Fitting a minibinder to the edge of a beta sheet

The edge of a beta sheet poses a double chemical problem. Its backbone groups need well-aligned hydrogen-bond partners to replace water, while the nonpolar side chains beside them need a cover of matching shape. Here the edge belonged to a fibronectin type III domain-containing protein from Hymenobacter terricola, and the starting design was an 89-residue minibinder.

Target sequence: TSAALSWLAPAAGGSTFSVIYGLAGFVPPAGGTVVTGIGTNSTTLTGLTPDTAYGFYVQQVCAGANGNSTLAGPFPFRTLLTAPLNDEPCGATPLGSALLTGSNAGATTSVQAGITTPACSPAAFPKDVWFAFTPTGPSTTFTVTGGPAGMLRVFTSPDCSAGPFAQVFCASSGGNNTAISGPVAVNGLAAGQRYYVAVSGYGSSDATGAFTIAGTSLVATSGRA

Starting binder: GFDPDDAVRYLDFSDDDDDYSVYLFADGSLYLVRDEDGDLSVYEFDDDVDPDNGETFDFDDPDDGDPLSITVWYNKDTGTLIVVLVSND

In silico complex, binder last:
């Protein structure tokens, strides 16, 4: 969780810059962290808290009696959410017979080989999270709740990282911010083989957040070989 | 058309292997350019960038899908141009 700051100000050439940053709403000098001696037009703030509002100010620092510029700011920004542990197939949550609560908040689009655009949704960049299971027979039925669970895809892959993934099933709700309605039956499965499930919203811009997933006729397994 | 040689001011910055630039033109138009090994993506800002909140572009990194967000502030009275790139590291 970091923020790369860059600036270009029309002030006469200065010797260095200082940055003061802190939680949104702070007023310098109170409550801020100061980065001094910046000889370029940029600096990177690290160690920031995810999903948190910050602000920063920039000041040109001149040597001697020339004085410093006024502080430019505040410039508000917000750090991103941390990606879920199951954001990628290698981190897939084992999916057994128990109801699971999941979330795709902070999820990214998965790009492993063979993970192509969804067959059953217009999402170009689905914010997907992953589960893995082994069916006990030829069919598994999934039930999901929660608006973020608008698309469910099932894949095979020999490797959770290198792929290639092959999509064997795609179901969607047919509408933004809407969970898949009713049970989803997936047939033609090979008992004992690992499968991956990706859950995401129907559209790329759907709201992310909490959902549930449950499956039948399956046992939990790791996404890793 | 976009022609970077016609810009009156610019600011370059990077994240990982991708290069970004913000270009300001004499007519006040402002562009964000993402350069992926010579493949350019050009994004035009709205007519006036909000001096208090800036204008934000959200991206997914095409190489690994990691999200990032770029916010640009421009104050035409002072000539101040500020860029914040927010990413998960």
């Amino acid at each position: 969780t970091s923020a790369a700051l860059s600036w270009l100000a029309p002030a006469a050439g200065g010797s260095t810059f200082s940055v003061i940053y802190g939680l949104a709403g702070f007023v310098p000098p109170a409550g801020g962290t100061v980065v001094t001696g910046i000889g370029t037009n940029s600096t990177t703030l690290t160690g920031l808290t995810p999903d948190t509002a910050y602000g920063f100010y920039v000041q040109q620092v001149c040597a001697g009696a020339n004085g410093n510029s006024t502080l430019a700011g505040p410039f508000p920004f917000r750090t991103l959410l941390t990606a879920p542990l199951n954001d990628e197939p290698c981190g897939a949550t084992p999916l057994g017979s128990a109801l699971l609560t999941g979330s795709n908040a902070g999820a990214t689009t998965s790009v492993q080989a063979g993970i192509t655009t969804p067959a059953c949704s217009p999402a170009a960049f689905p914010k997907d999270v992953w589960f893995a299971f082994t069916p006990t027979g030829p069919s598994t039925t999934f039930t999901v709740t929660g608006g973020p669970a608008g698309m469910l895809r099932v894949f095979t892959s020999p490797d959770c990282s290198a792929g290639p993934f092959a999509q064997v099933f795609c179901a969607s709700s047919g509408g933004n911010n809407t969970a898949i309605s009713g049970p989803v039956a997936v047939n033609g499965l090979a008992a004992g083989q690992r499968y991956y499930v990706a859950v995401s919203g129907y559209g790329s811009s759907d709201a992310t957040g909490a959902f549930t997933i449950a499956g039948t006729s399956l046992v939990a397994t790791s996404g890793r070989a | 058309g976009f022609d970077p040689d016609d810009a009156v001011r610019y600011l370059d910055f990077s994240d990982d292997d991708d290069d970004y630039s913000v270009y300001l033109f004499a007519d006040g138009s402002l562009y964000l350019v993402r350069d992926e090994d010579g493949d350019l993506s050009v994004y035009e800002f709205d007519d006036d960038v909000d001096p208090d909140n800036g204008e934000t572009f959200d991206f997914d990194d095409p190489d690994d899908g990691d999200p990032l967000s770029i916010t640009v502030w421009y104050n035409k009275d002072t000539g101040t141009l500020i860029v914040v790139l927010v990413s998960n590291d």

At the outset, binder L81, V83, L85 and S87 paired through their backbones with target L8, S6, A4 and S2. Between them, binder I82, V84 and V86 faced a largely aromatic patch that included target F56, F75 and F77.

Every structure and effect described here came from computed predictions, with nothing measured. Each mutant was made from, and compared with, the best binder so far, called the incumbent. Substitutions always refer to the binder.

1. D52T+D60I+N88R changed a loop aspartate that grazed target P76, an aspartate salt-bridged to target K127, and an asparagine that lay against target L80 and hydrogen-bonded to the target L81 backbone. Relative to the starting design, the mutant strengthened the predicted association and became the incumbent. R88 kept the asparagine's contacts and also reached target A83 and the backbone of target G106. I60 lost the salt bridge and T52 stayed peripheral, so arginine's reach was a plausible contributor, though it was not tested alone.

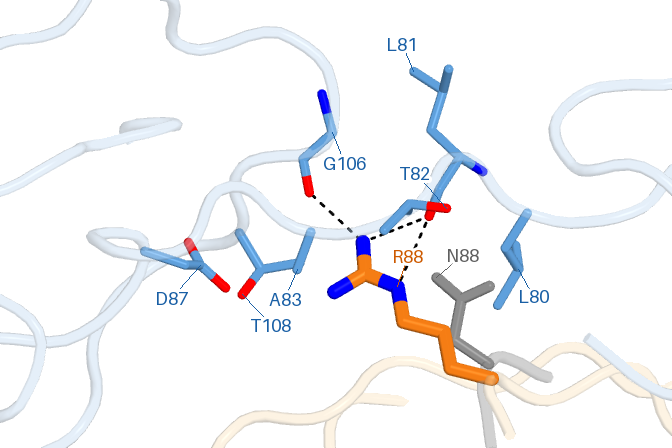
N88R near target L80, L81, A83 and G106, with the old side chain gray, the new one orange and target residues blue. Here and below, any dashes link polar atoms that lie close in one sampled model; the text goes by what most predictions agree on, which may be fewer bonds.

2. L11M+I60M+L85F replaced a leucine resting on target S6, W7 and L8, an isoleucine with no lasting contact, and a leucine backbone-paired with target A4. With these substitutions, the binder was predicted to bind less strongly, and the incumbent stayed. M11 kept the same partners, M60 brushed target T109 and F125, and F85 added packing against target A4. Binder R88, however, came away from target L80, which may have outweighed that gain.

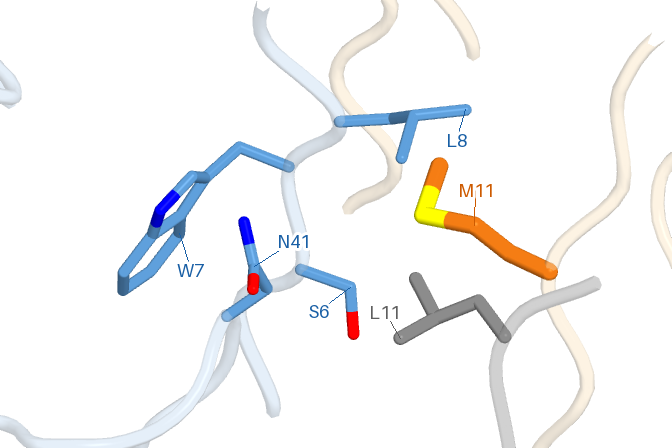
L11M beside target S6, W7 and L8.

3. P67E+S69V altered a proline that sat against target L80 and T108 and a serine with no regular partner. The pair likely made the design a tighter binder and was carried forward. E67 retained target L80, V69 just reached it, and binder G65 gained a backbone hydrogen bond to target T109, although binder R88 left target A83. Removing proline may have freed the strand to make the new bond.

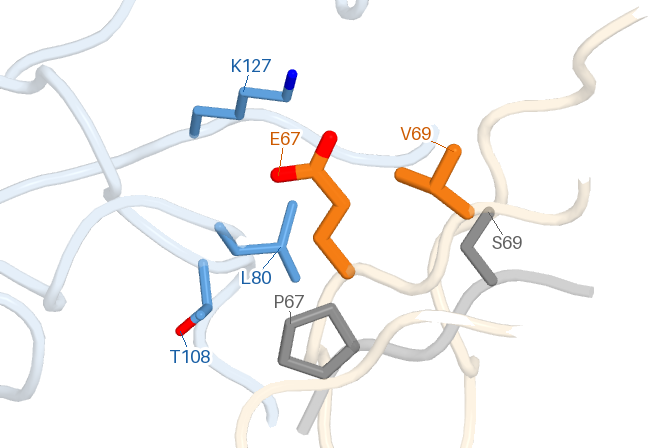
P67E+S69V with target L80, T108 and K127.

4. G65L+E67D+R88I changed the glycine bonded to target T109, the glutamate on target L80, and the arginine that touched target L80 and bonded to the backbones of target L81 and G106. This combination was expected to weaken the complex greatly and was dropped. No reliable bound arrangement emerged, so new contacts could not be read. Leucine may have restricted a backbone that needed glycine, and isoleucine's side chain cannot form hydrogen bonds.

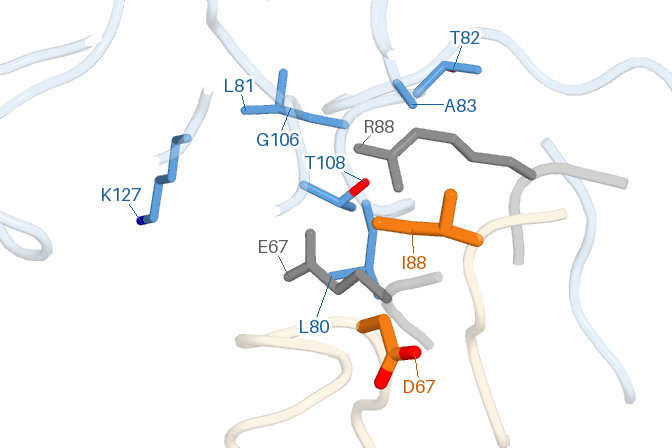
E67D+R88I with target L80, L81, G106 and T108.

5. D64E+V84Y lengthened an aspartate skimming target T109 and V111 and enlarged a valine nestled against target L5, F56 and F77. Relative to the incumbent, the mutant sharply weakened the modelled association. E64 only skimmed target V111. Y84 added target F75 and P76, including a hydrogen bond to the latter's backbone, but binder W73 lost its own contact with that proline. The tyrosine may have crowded an already fitted patch.

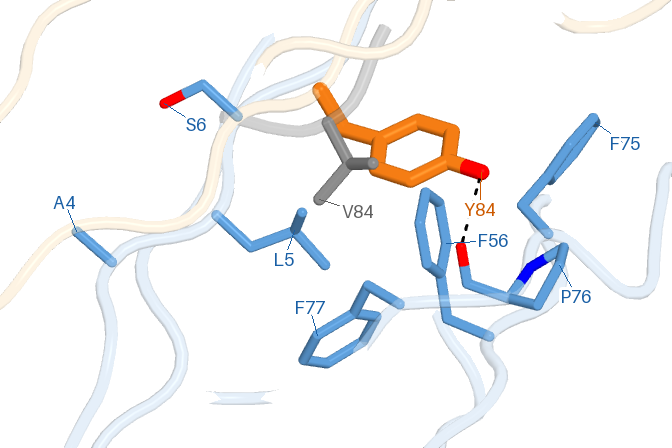
V84Y among target L5, F56, F75, P76 and F77.

6. P62K+I82R+V86M replaced a proline on target F125, an isoleucine on target W7, F56 and F75, and a valine on target F77, T79 and L80. So edited, the binder was predicted to bind far less strongly. K62 left target F125 and R82 lost target F56, while M86 spread to target A3 and R78. Placing a charge in the aromatic patch was a likely cost, despite some new packing elsewhere.

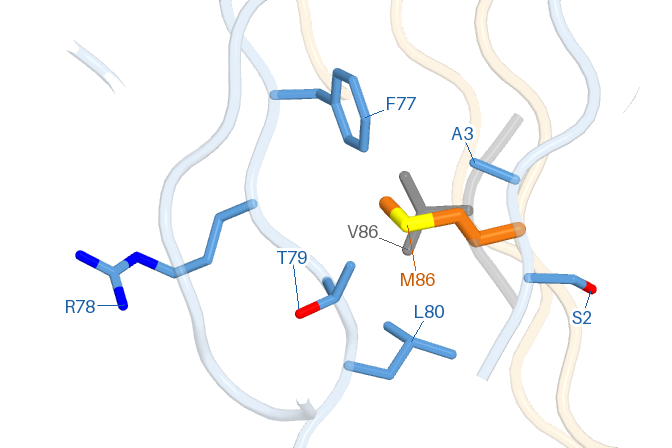
V86M near target A3, F77, R78, T79 and L80.

7. T52D+D66K+R88Q changed residues that lightly touched target P76 and T108, along with the arginine engaging target L80, L81 and G106. The mutant was likely neither a tighter nor a looser binder, so the incumbent remained. D52 had no lasting contact, K66 stayed marginal, and Q88 reproduced the arginine's contacts. This suggested that hydrogen bonding mattered more than charge at binder position 88.

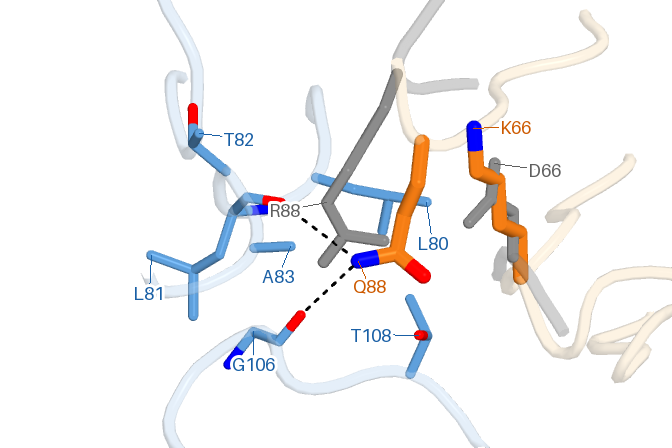
D66K+R88Q near target L80, L81, G106 and T108.

8. F13L+V83N+L85A altered a phenylalanine grazing target S6 and the residues backbone-paired with target S6 and A4. The expected result was a much weaker complex. The binder could not be placed with confidence. Asparagine and alanine favor strands less than the residues they replaced, so the pairing strand may have become less stable.

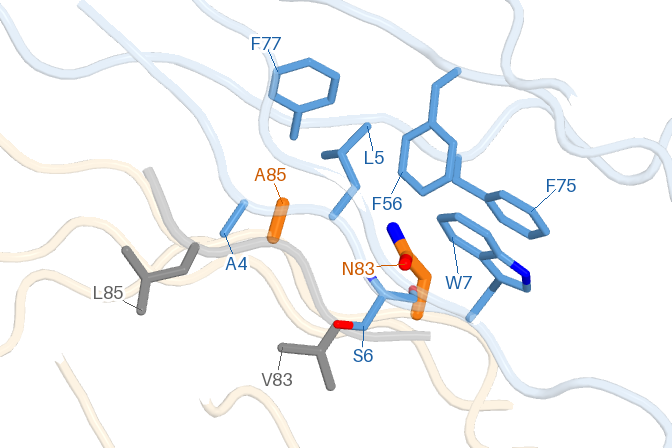
V83N+L85A with target A4, L5, S6 and W7.

9. L11F+L85I+V86Y changed a leucine against target S6 and W7, the leucine paired with target A4, and the valine against target F77, T79 and L80. Compared with the incumbent, the computed association was far weaker. No trustworthy structure of the complex resulted. The new aromatic rings may have been too bulky, but there were no contacts to confirm this.

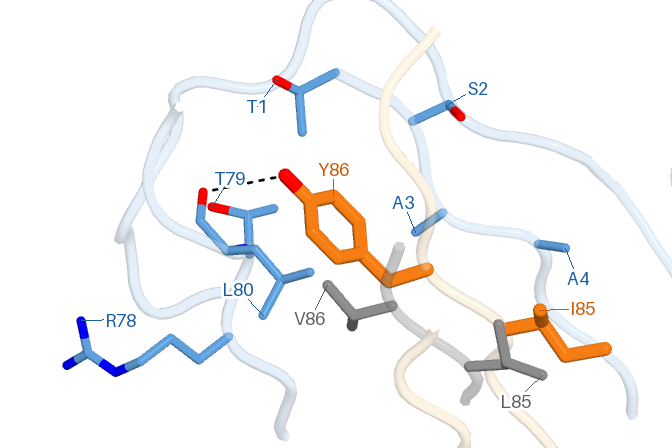
L85I+V86Y with target A3, A4, T79 and L80.

10. P62V+T80D+V83A replaced the proline on target F125, a threonine brushing target L8 and P10, and the valine paired with target S6. Carrying these changes, the binder was predicted to hold the target much less strongly. Its bound position was uncertain. As in mutant 8, losing the strand-favoring V83 was a possible cause, though neither mutant isolated it.

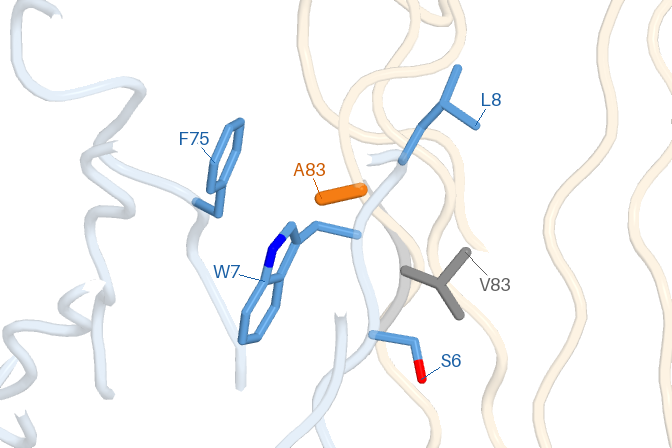
V83A with target S6, W7, L8 and F75.

11. E36H+D50S+E55Q removed three acidic side chains, none in sustained contact with the target. Together they likely made a tighter binder, which became the incumbent. The new residues also stayed clear of the target. Elsewhere, binder W73 gained target F56 and binder V83 settled against target S6, while binder I82 lost target W7. Less repulsion within this very acidic binder may have helped, but direct contacts did not explain the result.

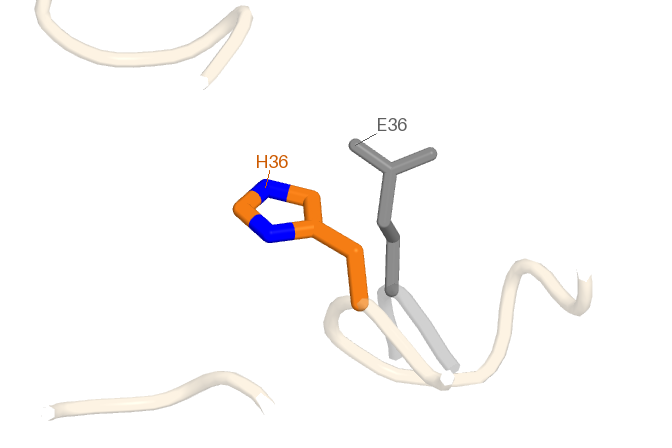
E36H, with no target residue near enough to draw.

12. Y10S+G54P+S87P changed a tyrosine just reaching target L8, a loop glycine off the interface, and the serine backbone-paired with target S2. These substitutions were expected to weaken the complex severely. S10 remained marginal and P54 remained apart, but P87 lost the bond to target S2, consistent with proline's lack of an amide hydrogen. Bonds from binder R9 to target A9 and from binder G65 to target T109 also disappeared.

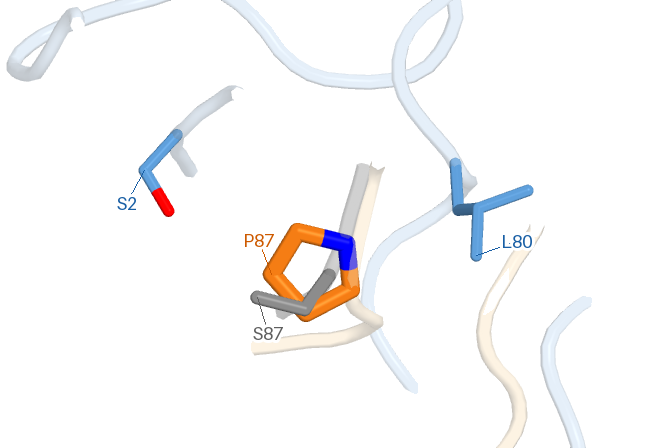
S87P beside target S2 and L80.

13. L81A+V84I+L85P altered the leucines paired with target L8 and A4 and the valine on target L5, F56 and F77. Relative to the incumbent, the mutant greatly weakened the predicted association. Both backbone pairings survived, but I84 lost target L5, binder W73 lost target F56, and binder V86 lost target F77. New salt bridges to target K127 apparently could not make up for the disturbed nonpolar packing.

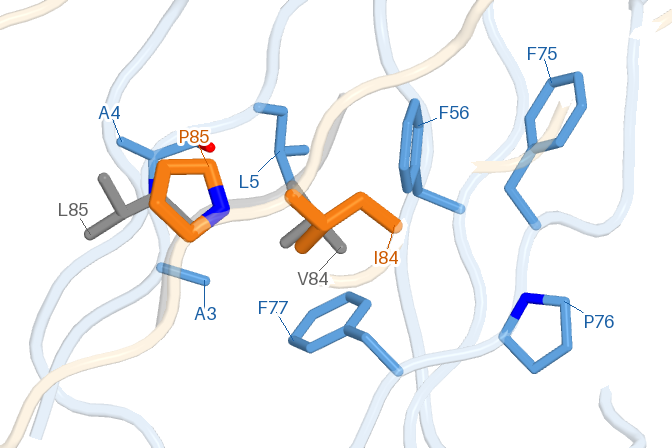
V84I+L85P near target A4, L5, F56 and F77.

14. D5N+D37N+D58E replaced three aspartates that had no persistent target partners. With these changes, the binder was predicted to bind about as strongly, and the incumbent was kept. The new side chains found no partners either, and binder E67 slipped off target L80. Trimming negative charge thus did not seem to help everywhere.

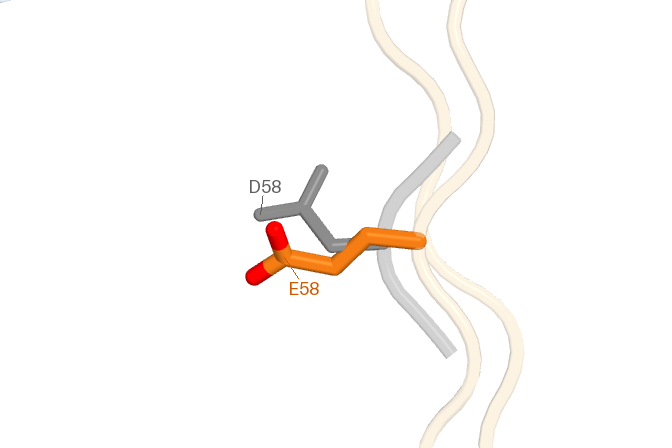
D58E, with no target residue close enough to show.

15. L81M+L85H+S87D changed the residues backbone-paired with target L8, A4 and S2, the first of which also leaned on its partner. The mutant was likely a looser binder than the incumbent. M81 kept its hydrogen bonding but lost that packing, H85 added packing on target A4, and D87 lost the bond to target S2. Binder R9 also released target L8 and A9, suggesting that both ends of the paired stretch had loosened.

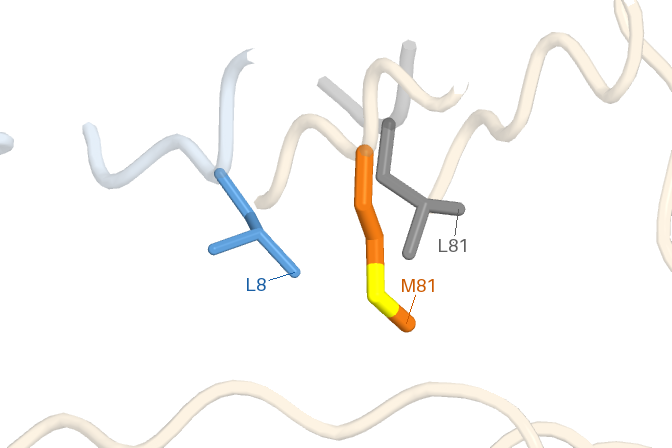
L81M beside target L8.

16. I60Q+L81Y+R88K replaced an isoleucine that now rested on target F125, the leucine on target L8, and the arginine engaging target L80, L81 and G106. The complex was expected to be much weaker. Q60 only grazed target F125 and K127, and K88 lost the bond to target L81. Y81 reached target W7 while binder L11 lost target S6 and W7, so the ring may have displaced its neighbor.

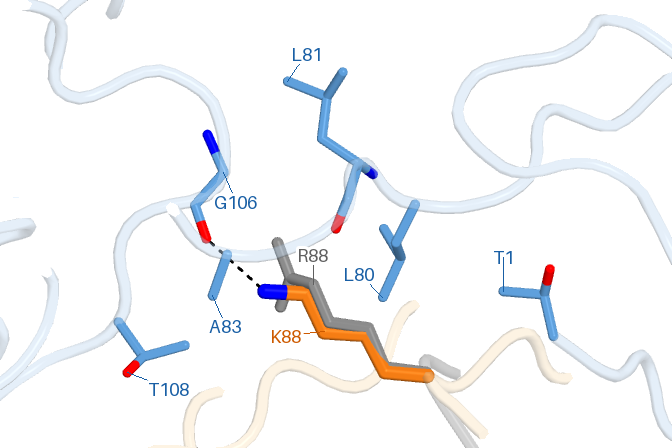
R88K near target L80, L81 and G106.

The best design overall was mutant 11, which carried E36H+D50S+D52T+E55Q+D60I+P67E+S69V+N88R relative to the start. It was predicted to bind far better than the starting design, with a confidently modelled interface.

Final binder: GFDPDDAVRYLDFSDDDDDYSVYLFADGSLYLVRDHDGDLSVYEFDDDVSPTNGQTFDFIDPDDGDELVITVWYNKDTGTLIVVLVSRD

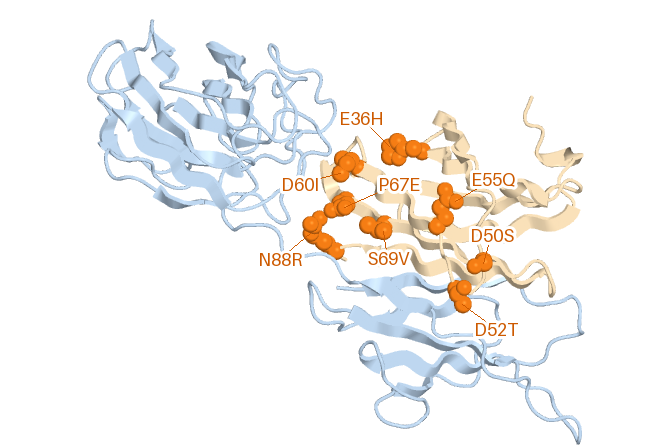
The final complex, with the target pale blue, the binder pale orange and side chains that differ from the start as orange spheres.

The predictions favored a binder whose residues 81 to 87 formed a regular strand along target S2 to L8. That meant leucine at binder positions 81 and 85, valine at 83, and serine at 87, where proline and aspartate each lost the backbone bond. The target's aromatic patch was best covered by compact, nonpolar binder I82, V84 and V86, supported by binder W73.

Around that core, the predictions favored binder R9 and L11 against target S6 to A9, a nonpolar binder residue 60 by target F125, and binder G65 bonded to target T109. Binder position 88 suited a long hydrogen-bond donor, such as arginine or glutamine, able to engage both target L81 and G106. The changes to avoid were added bulk at binder positions 84 and 86, charge at 82, and poor strand formers along the paired edge. Because every mutant combined substitutions, these preferences for individual positions remained inferences.